The target was the thiol-disulfide oxidoreductase ResA from Alteromonadales.

Target sequence: MSSLSKKLASYKSDFKTRTPVEILETINRSISLFQEHSALKSVLKVGQTFPSFELADINGQLFNSKELIQDKPLILTFVRGGWCPYCVLETQMWQQYFEKSKSTLNIVAITPEKPEFAKSMQSENNLSFPLLFDSGLCFAELLGLVWKTDDAMKQQLLKWDINLTERHCTQTFNLPVPATFVIDNKEVIQYRFIEEDYSSRAEPDDVLAIYNRLI

Starting binder sequence: MSEEEERERERRERRERNERIEEKVRARLLALLQRSTRLGGIDEALLRDIEEALRVAEEYIEAADPDNEVDREFADRLRRLIREFLAVVRR

This is the structural model for those sequences.
């Protein structure tokens, strides 16, 4: 299986060749601004307790974090949505691992996307592991896993017909910061990947190396 | 420095100060939530610490200038943060 980082790099390279330089410069400036002011390095560190949660999937079924970790560690990944190609590539690779495990891999994703958009992401990409709804980015915001997009990034998203106020239950153009954790059965964070550059994602093999040690 | 440039600098400085306060409030509330998670609930000591953290956040909201757009946005974000915390911790 080709690595996720190679797939992401390939997509990013193609995006750069077909995208006007002014748009690329806007995106890069917005990410740099976030990097300059971000407190992400101190958020949800390995060894800390991951807060308990209870979130519904797109069908309204409740998933409780304490139940999710009873018998296995949990791989928890925060994603932006089906409009984001990097999120699609990431979740498609997790789906491949989930299928290879015969659906025993304890992988759960969290998205701020309203159920109708999250359902489209699942069906269009044949995802079958749980995808939970963080209404209004409430949980991500409390955790500090949020990018408060600047005006230039907001306008660019609108030009791409990505209206976050319609896709989320919120009045802001905030986005979750993509993040991946492994949480053990004592609610302790054992692996953490968080970066301001939304095109960077945890490599599933690195995540699984930690996850498999805890089984 | 022009009046417009000075006003822009003051807005930027106010926004930066407000963001630092908001981050401190958020980080404190998260730490309390992590403590609640470890305890499996809320004991008397944790409840007192929650009440103090909420009182401090409310004081920042009350100190915000309602006639200043930067401060109005800040107060709204703090109110939302408090509501989010209470929704998570009460379950």
């Amino acid at each position: 299986m080709s690595s996720l980082s190679k797939k992401l790099a390939s997509y990013k390279s193609d995006f750069k060749t077909r995208t006007p330089v002014e748009i690329l410069e806007t995106i890069n400036r917005s990410i740099s601004l976030f990097q300059e002011h971000s407190a992400l390095k101190s958020v949800l560190k390995v060894g800390q307790t991951f807060p308990s949660f209870e979130l519904a999937d797109i069908n309204g079924q409740l998933f409780n974090s304490k139940e999710l970790i009873q018998d296995k560690p949990l791989i928890l990944t925060f994603v932006r949505g089906g409009w984001c190609p990097y999120c699609v590539l990431e979740t498609q690779m997790w789906q491949q691992y989930f299928e290879k495990s015969k659906s025993t891999l304890n992988i759960v994703a969290i998205t701020p996307e309203k159920p109708e958009f999250a359902k489209s992401m699942q069906s269009e990409n044949n995802l079958s592991f749980p995808l939970l709804f963080d209404s209004g980015l409430c949980f991500a915001e409390l955790l500090g896993l949020v990018w408060k997009t600047d005006d230039a990034m907001k306008q660019q998203l609108l030009k791409w017909d990505i209206n976050l106020t319609e896709r989320h239950c919120t009045q802001t153009f905030n986005l979750p910061v993509p993040a991946t954790f492994v949480i053990d059965n004592k609610e302790v964070i054992q692996y953490r990947f968080i970066e301001e550059d939304y095109s960077s994602r945890a490599e599933p093999d690195d995540v699984l190396a930690i996850y498999n040690r805890l089984i | 420095m022009s009046e417009e440039e000075e006003r822009e600098r003051e807005r930027r400085e106010r926004r930066e100060r407000n963001e630092r306060i908001e981050e401190k409030v958020r980080a404190r509330l998260l730490a309390l939530l992590q403590r609640s998670t470890r305890l499996g609930g809320i004991d008397e000591a944790l409840l007192r610490d929650i009440e103090e953290a909420l009182r401090v956040a409310e004081e920042y909201i009350e100190a915000a200038d309602p006639d200043n757009e930067v401060d109005r946005e800040f107060a709204d974000r703090l109110r939302r943060l408090i509501r989010e915390f209470l929704a998570v911790v009460r379950r």

All structures and changes in binding described here were predicted by computation, not measured.

## Design 1: Leu29Met

With Leu29Met, in binder helix 1, the design ranked far lower than the start, which remained the incumbent. The leucine had only grazed target Leu142, yet the methionine variant could not be placed reliably on ResA. So slight a contact did not explain the loss.

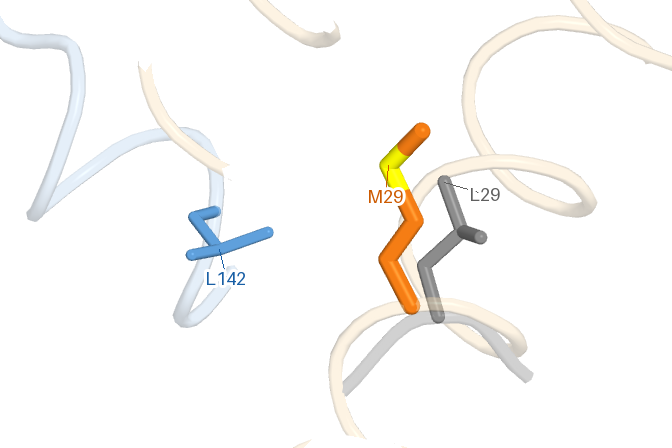
Leu29Met beside target Leu142, with the old side chain in gray, the new one in orange and the target residue in blue. Throughout, dashed lines are the polar contacts of just the one model drawn; the text follows the consensus of the predictions, so the two can differ.

## Design 2: Thr37Leu

Thr37Leu made the modelled interaction much weaker. From helix 1, the threonine had rested against target Thr49, Pro51, Ser52 and Glu187 and hydrogen-bonded to the Ser52 backbone. Leucine gave no trustworthy complex, perhaps because a larger side chain without a hydroxyl suited this partly polar site poorly.

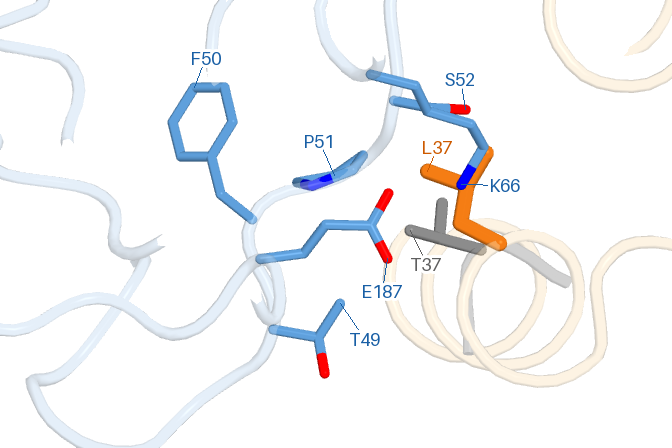
Thr37Leu overlaid on the incumbent's pose, near target Thr49, Pro51, Ser52 and Glu187.

## Design 3: Leu30Phe

Leu30Phe came out far behind in the prediction. Leu30, also in helix 1, had made hydrophobic contact with target Pro51 and Leu143. With phenylalanine, the binder's position became uncertain. The ring was still nonpolar, but may have been the wrong shape for this patch.

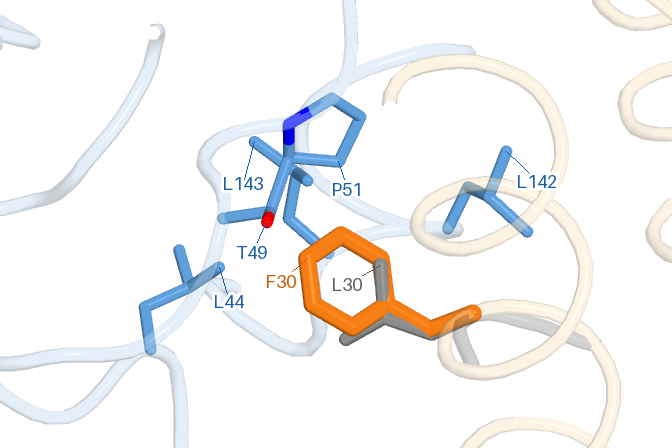
Leu30Phe overlaid on the incumbent's pose, near target Pro51, Leu142 and Leu143.

## Design 4: Leu30Met

Predicted affinity was much lower with Leu30Met. Where leucine had fitted against target Pro51 and Leu143, methionine yielded no dependable arrangement. Both a rigid ring and a flexible chain had now lost here, suggesting that leucine's branched shape mattered beyond its hydrophobicity.

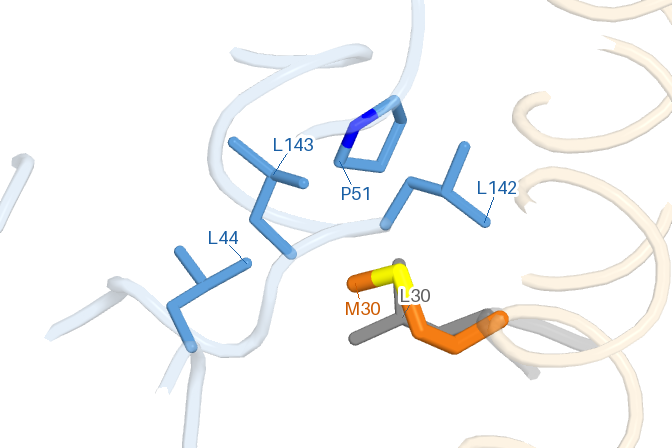
Leu30Met with target Leu44, Pro51, Leu142 and Leu143.

## Design 5: Leu81Trp

The helix 3 swap Leu81Trp ranked far lower than the incumbent. The leucine had lain against target Leu142, whereas the variant had no clear binding mode. Tryptophan's bulky indole may have crowded that close hydrophobic pairing.

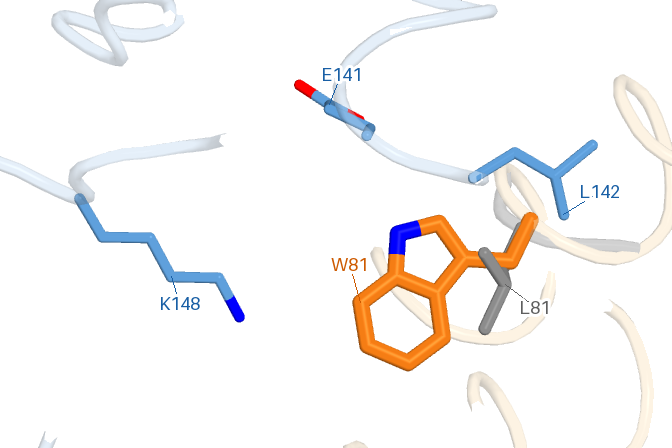
Leu81Trp superimposed on the incumbent's pose, with target Glu141, Leu142 and Lys148.

## Design 6: Thr37Tyr

Thr37Tyr greatly weakened the modelled interaction. Threonine's fit around target Pro51 and Ser52 gave way to an uncertain placement of the whole binder. Tyrosine retained a hydroxyl, but at the end of a large ring it was probably too far out to serve as threonine's had.

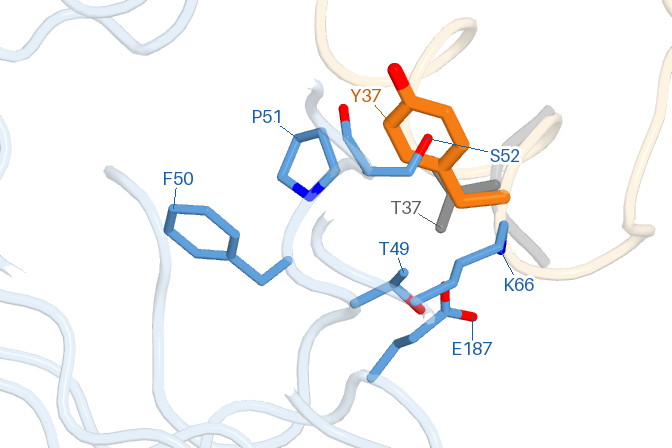
Thr37Tyr superimposed on the incumbent's pose, near target Thr49, Pro51 and Ser52.

## Design 7: Leu33His

With Leu33His, predicted affinity was far lower, leaving the start as the incumbent. This helix 1 leucine had touched target Pro51 and Leu142, both nonpolar. The variant could not be positioned with confidence, plausibly because histidine's polar ring was a poor partner for those side chains.

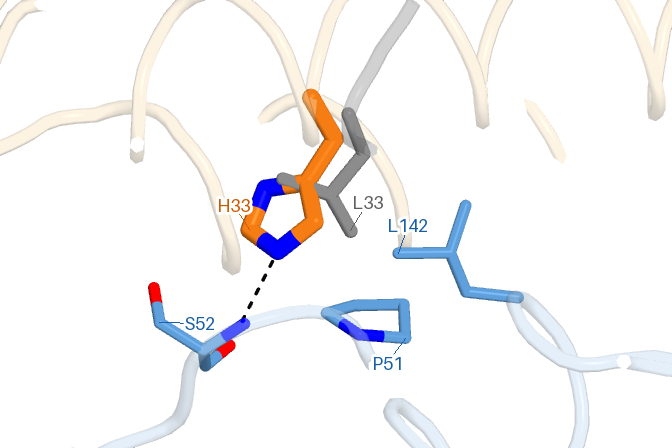
Leu33His with target Pro51, Ser52 and Leu142.

## Design 8: Val88Leu

Val88Leu came out ahead in the prediction and became the incumbent. In helix 3, valine had contacted target Leu142, while leucine, one carbon longer, reached target Phe53 and Phe139 instead. Covering these aromatic rings with a nonpolar side chain likely drove the gain.

Other contacts shifted too. Binder Glu84 picked up target Phe139 and no longer sat close to the like-charged target Glu141, while binder Gln34 lost its contact with target Pro51.

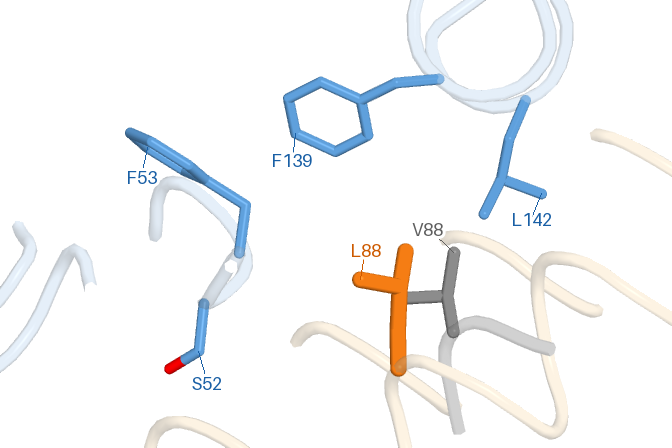
Val88Leu with target Phe53, Phe139 and Leu142.

## Design 9: Phe85Ile

Added to the Leu88 incumbent, Phe85Ile ranked far lower. The helix 3 phenylalanine by then only brushed target Leu142, but replacing it left no credible model of the complex. That contact could not account for the drop, though the ring may have supported the binder's own fold.

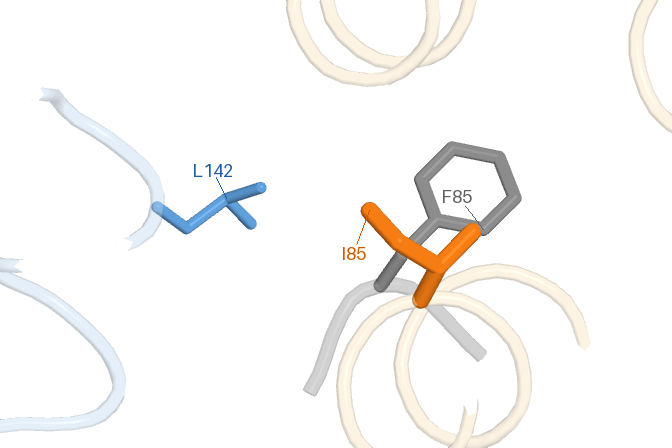
Phe85Ile overlaid on the incumbent's pose, beside target Leu142.

## Design 10: Glu84Thr

Glu84Thr made the modelled interaction stronger and was carried forward with Val88Leu. The helix 3 glutamate had lain against target Cys138, Phe139 and Leu142. Threonine kept the Cys138 and Leu142 contacts, and binder Arg80 now touched target Cys138 as well. A small, neutral residue probably suited this largely nonpolar surface better than a carboxylate, which is costly to pull away from water.

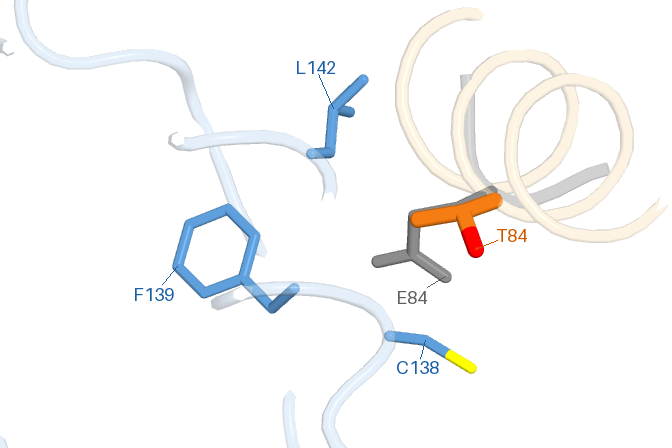
Glu84Thr with target Cys138, Phe139 and Leu142.

## Design 11: Arg15Glu

Arg15Glu left predicted affinity about the same and was not kept. Neither side chain at this helix 1 position made lasting contact with ResA, which likely explained why even a charge reversal mattered so little.

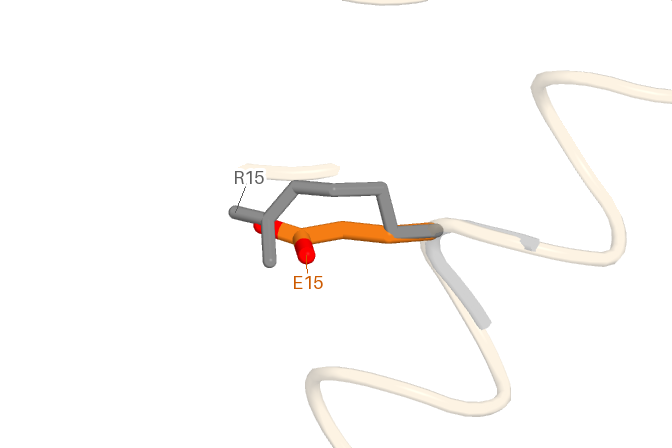
Arg15Glu, with no target residue near enough to draw.

## Design 12: Asp49Glu

Asp49Glu, in binder helix 2, ranked about level with the incumbent, which stayed in place. Neither acidic side chain engaged the target consistently. Binder Arg80 lost its contact with target Cys138 at no evident cost, suggesting that this contact contributed little.

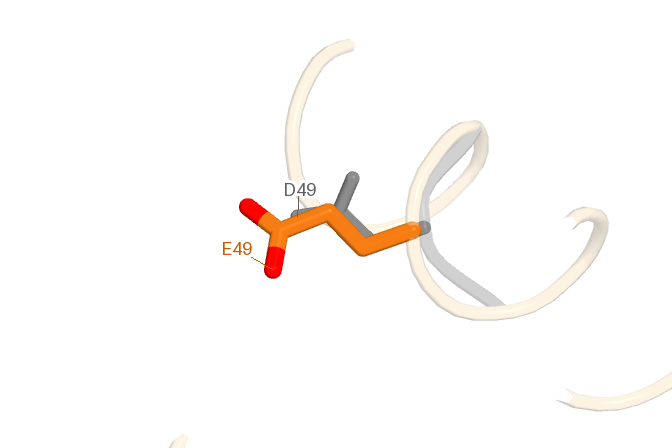
The binder's Asp49Glu swap, with no target residue close enough to show.

## Design 13: Thr37Asp

Thr37Asp came out behind in the prediction. Aspartate preserved the hydrogen bond to the backbone of target Ser52 and added one to its side chain. However, it gave up threonine's packing against target Thr49, Pro51 and Glu187 and put a negative charge near that glutamate. Binder Arg80 also let go of target Cys138. Repulsion and lost packing probably outweighed the extra bond.

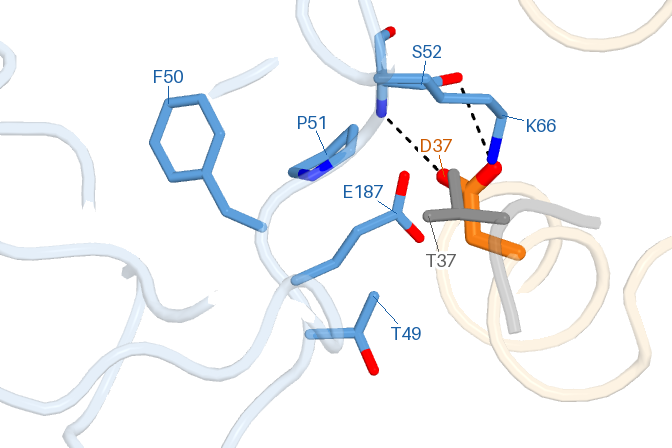
Thr37Asp with target Thr49, Pro51, Ser52 and Glu187.

## Design 14: Arg38Lys

The modelled interaction was essentially unchanged by Arg38Lys, so arginine stayed. It had leaned from helix 1 onto target Thr49, which lysine scarcely reached. The swap conserved the positive charge, and the diminished contact appeared to be a minor one.

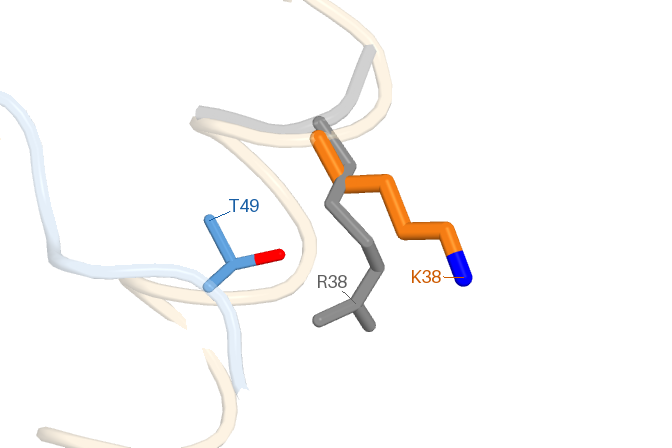
Arg38Lys beside target Thr49.

## Design 15: Thr37Lys

Thr37Lys lowered predicted affinity sharply. Threonine had nestled against target Thr49, Pro51 and Glu187, and although lysine might in principle have paired with the glutamate, no convincing complex emerged. A long, charged chain apparently could not reproduce that compact fit.

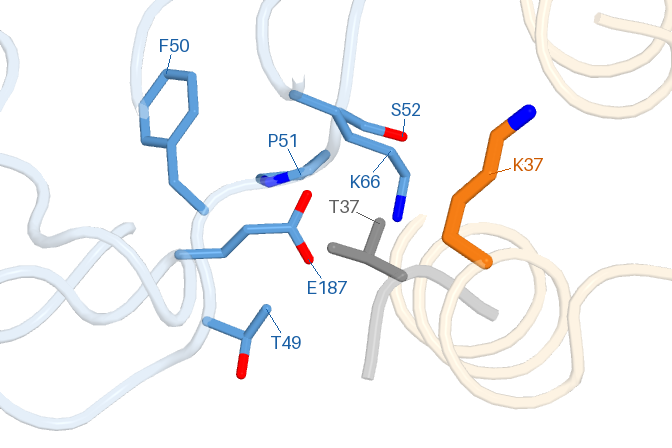
Thr37Lys with target Pro51, Ser52, Lys66 and Glu187.

## Design 16: Thr37Tyr

Thr37Tyr, this time on the incumbent carrying Leu88 and Thr84, ranked far lower. Here its contacts could be modelled: tyrosine touched target Thr49, Pro51 and Ser52 and hydrogen-bonded to both the backbone and side chain of Ser52, but lacked threonine's contact with Glu187.

Elsewhere, binder Arg38 came away from target Thr49, and binder Arg80 and Thr84 from target Cys138. The large ring may have made its local contacts at the price of shifting the rest of the interface.

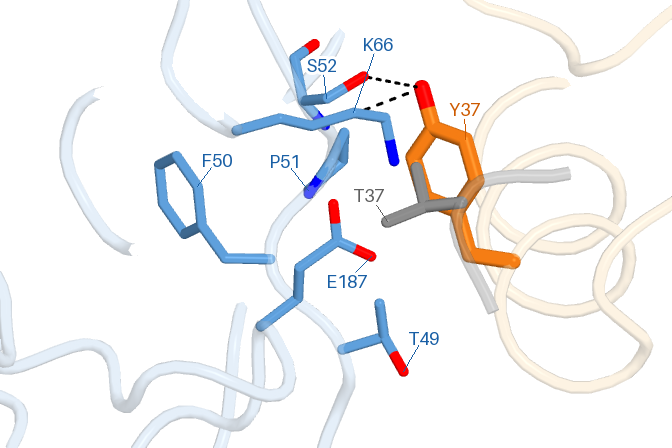
Thr37Tyr with target Thr49, Pro51, Ser52 and Glu187.

## What ResA wants from a binder

The best design was Glu84Thr+Val88Leu, which ranked far higher than the start and had a confidently predicted interface.

Final binder sequence: MSEEEERERERRERRERNERIEEKVRARLLALLQRSTRLGGIDEALLRDIEEALRVAEEYIEAADPDNEVDREFADRLRRLIRTFLALVRR

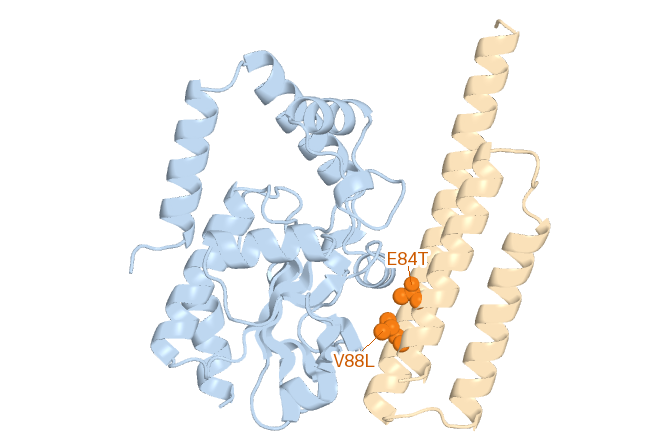
The final complex, with ResA in pale blue, the binder in pale orange and the Glu84Thr+Val88Leu side chains as orange spheres.

The predictions favored a closely fitted hydrophobic center. Binder Leu30 and Leu33 covered target Pro51, with Leu30 also meeting target Leu143, and binder Leu81 lay on target Leu142. Position 88 did better with a leucine long enough to reach target Phe53 and Phe139, and position 84 with a small, neutral threonine against target Cys138 and Leu142.

Polar contacts surrounded this center. Binder Thr37 combined snug packing with a hydrogen bond to the target's Ser52 backbone, and outranked every replacement tried. Binder Arg26 bonded to the target backbone at Leu142 and Leu143, and Gln34 did so at Thr49. Binder Glu22, Arg80 and Arg91 formed salt bridges with target Lys148, Glu141 and Glu54, respectively, though none of these last five binder positions was varied.

The predictions argued against larger or charged residues at binder position 37, histidine at 33, tryptophan at 81 and differently shaped hydrophobic residues at 30. They also favored keeping Leu29 and Phe85, despite how lightly both touched the target.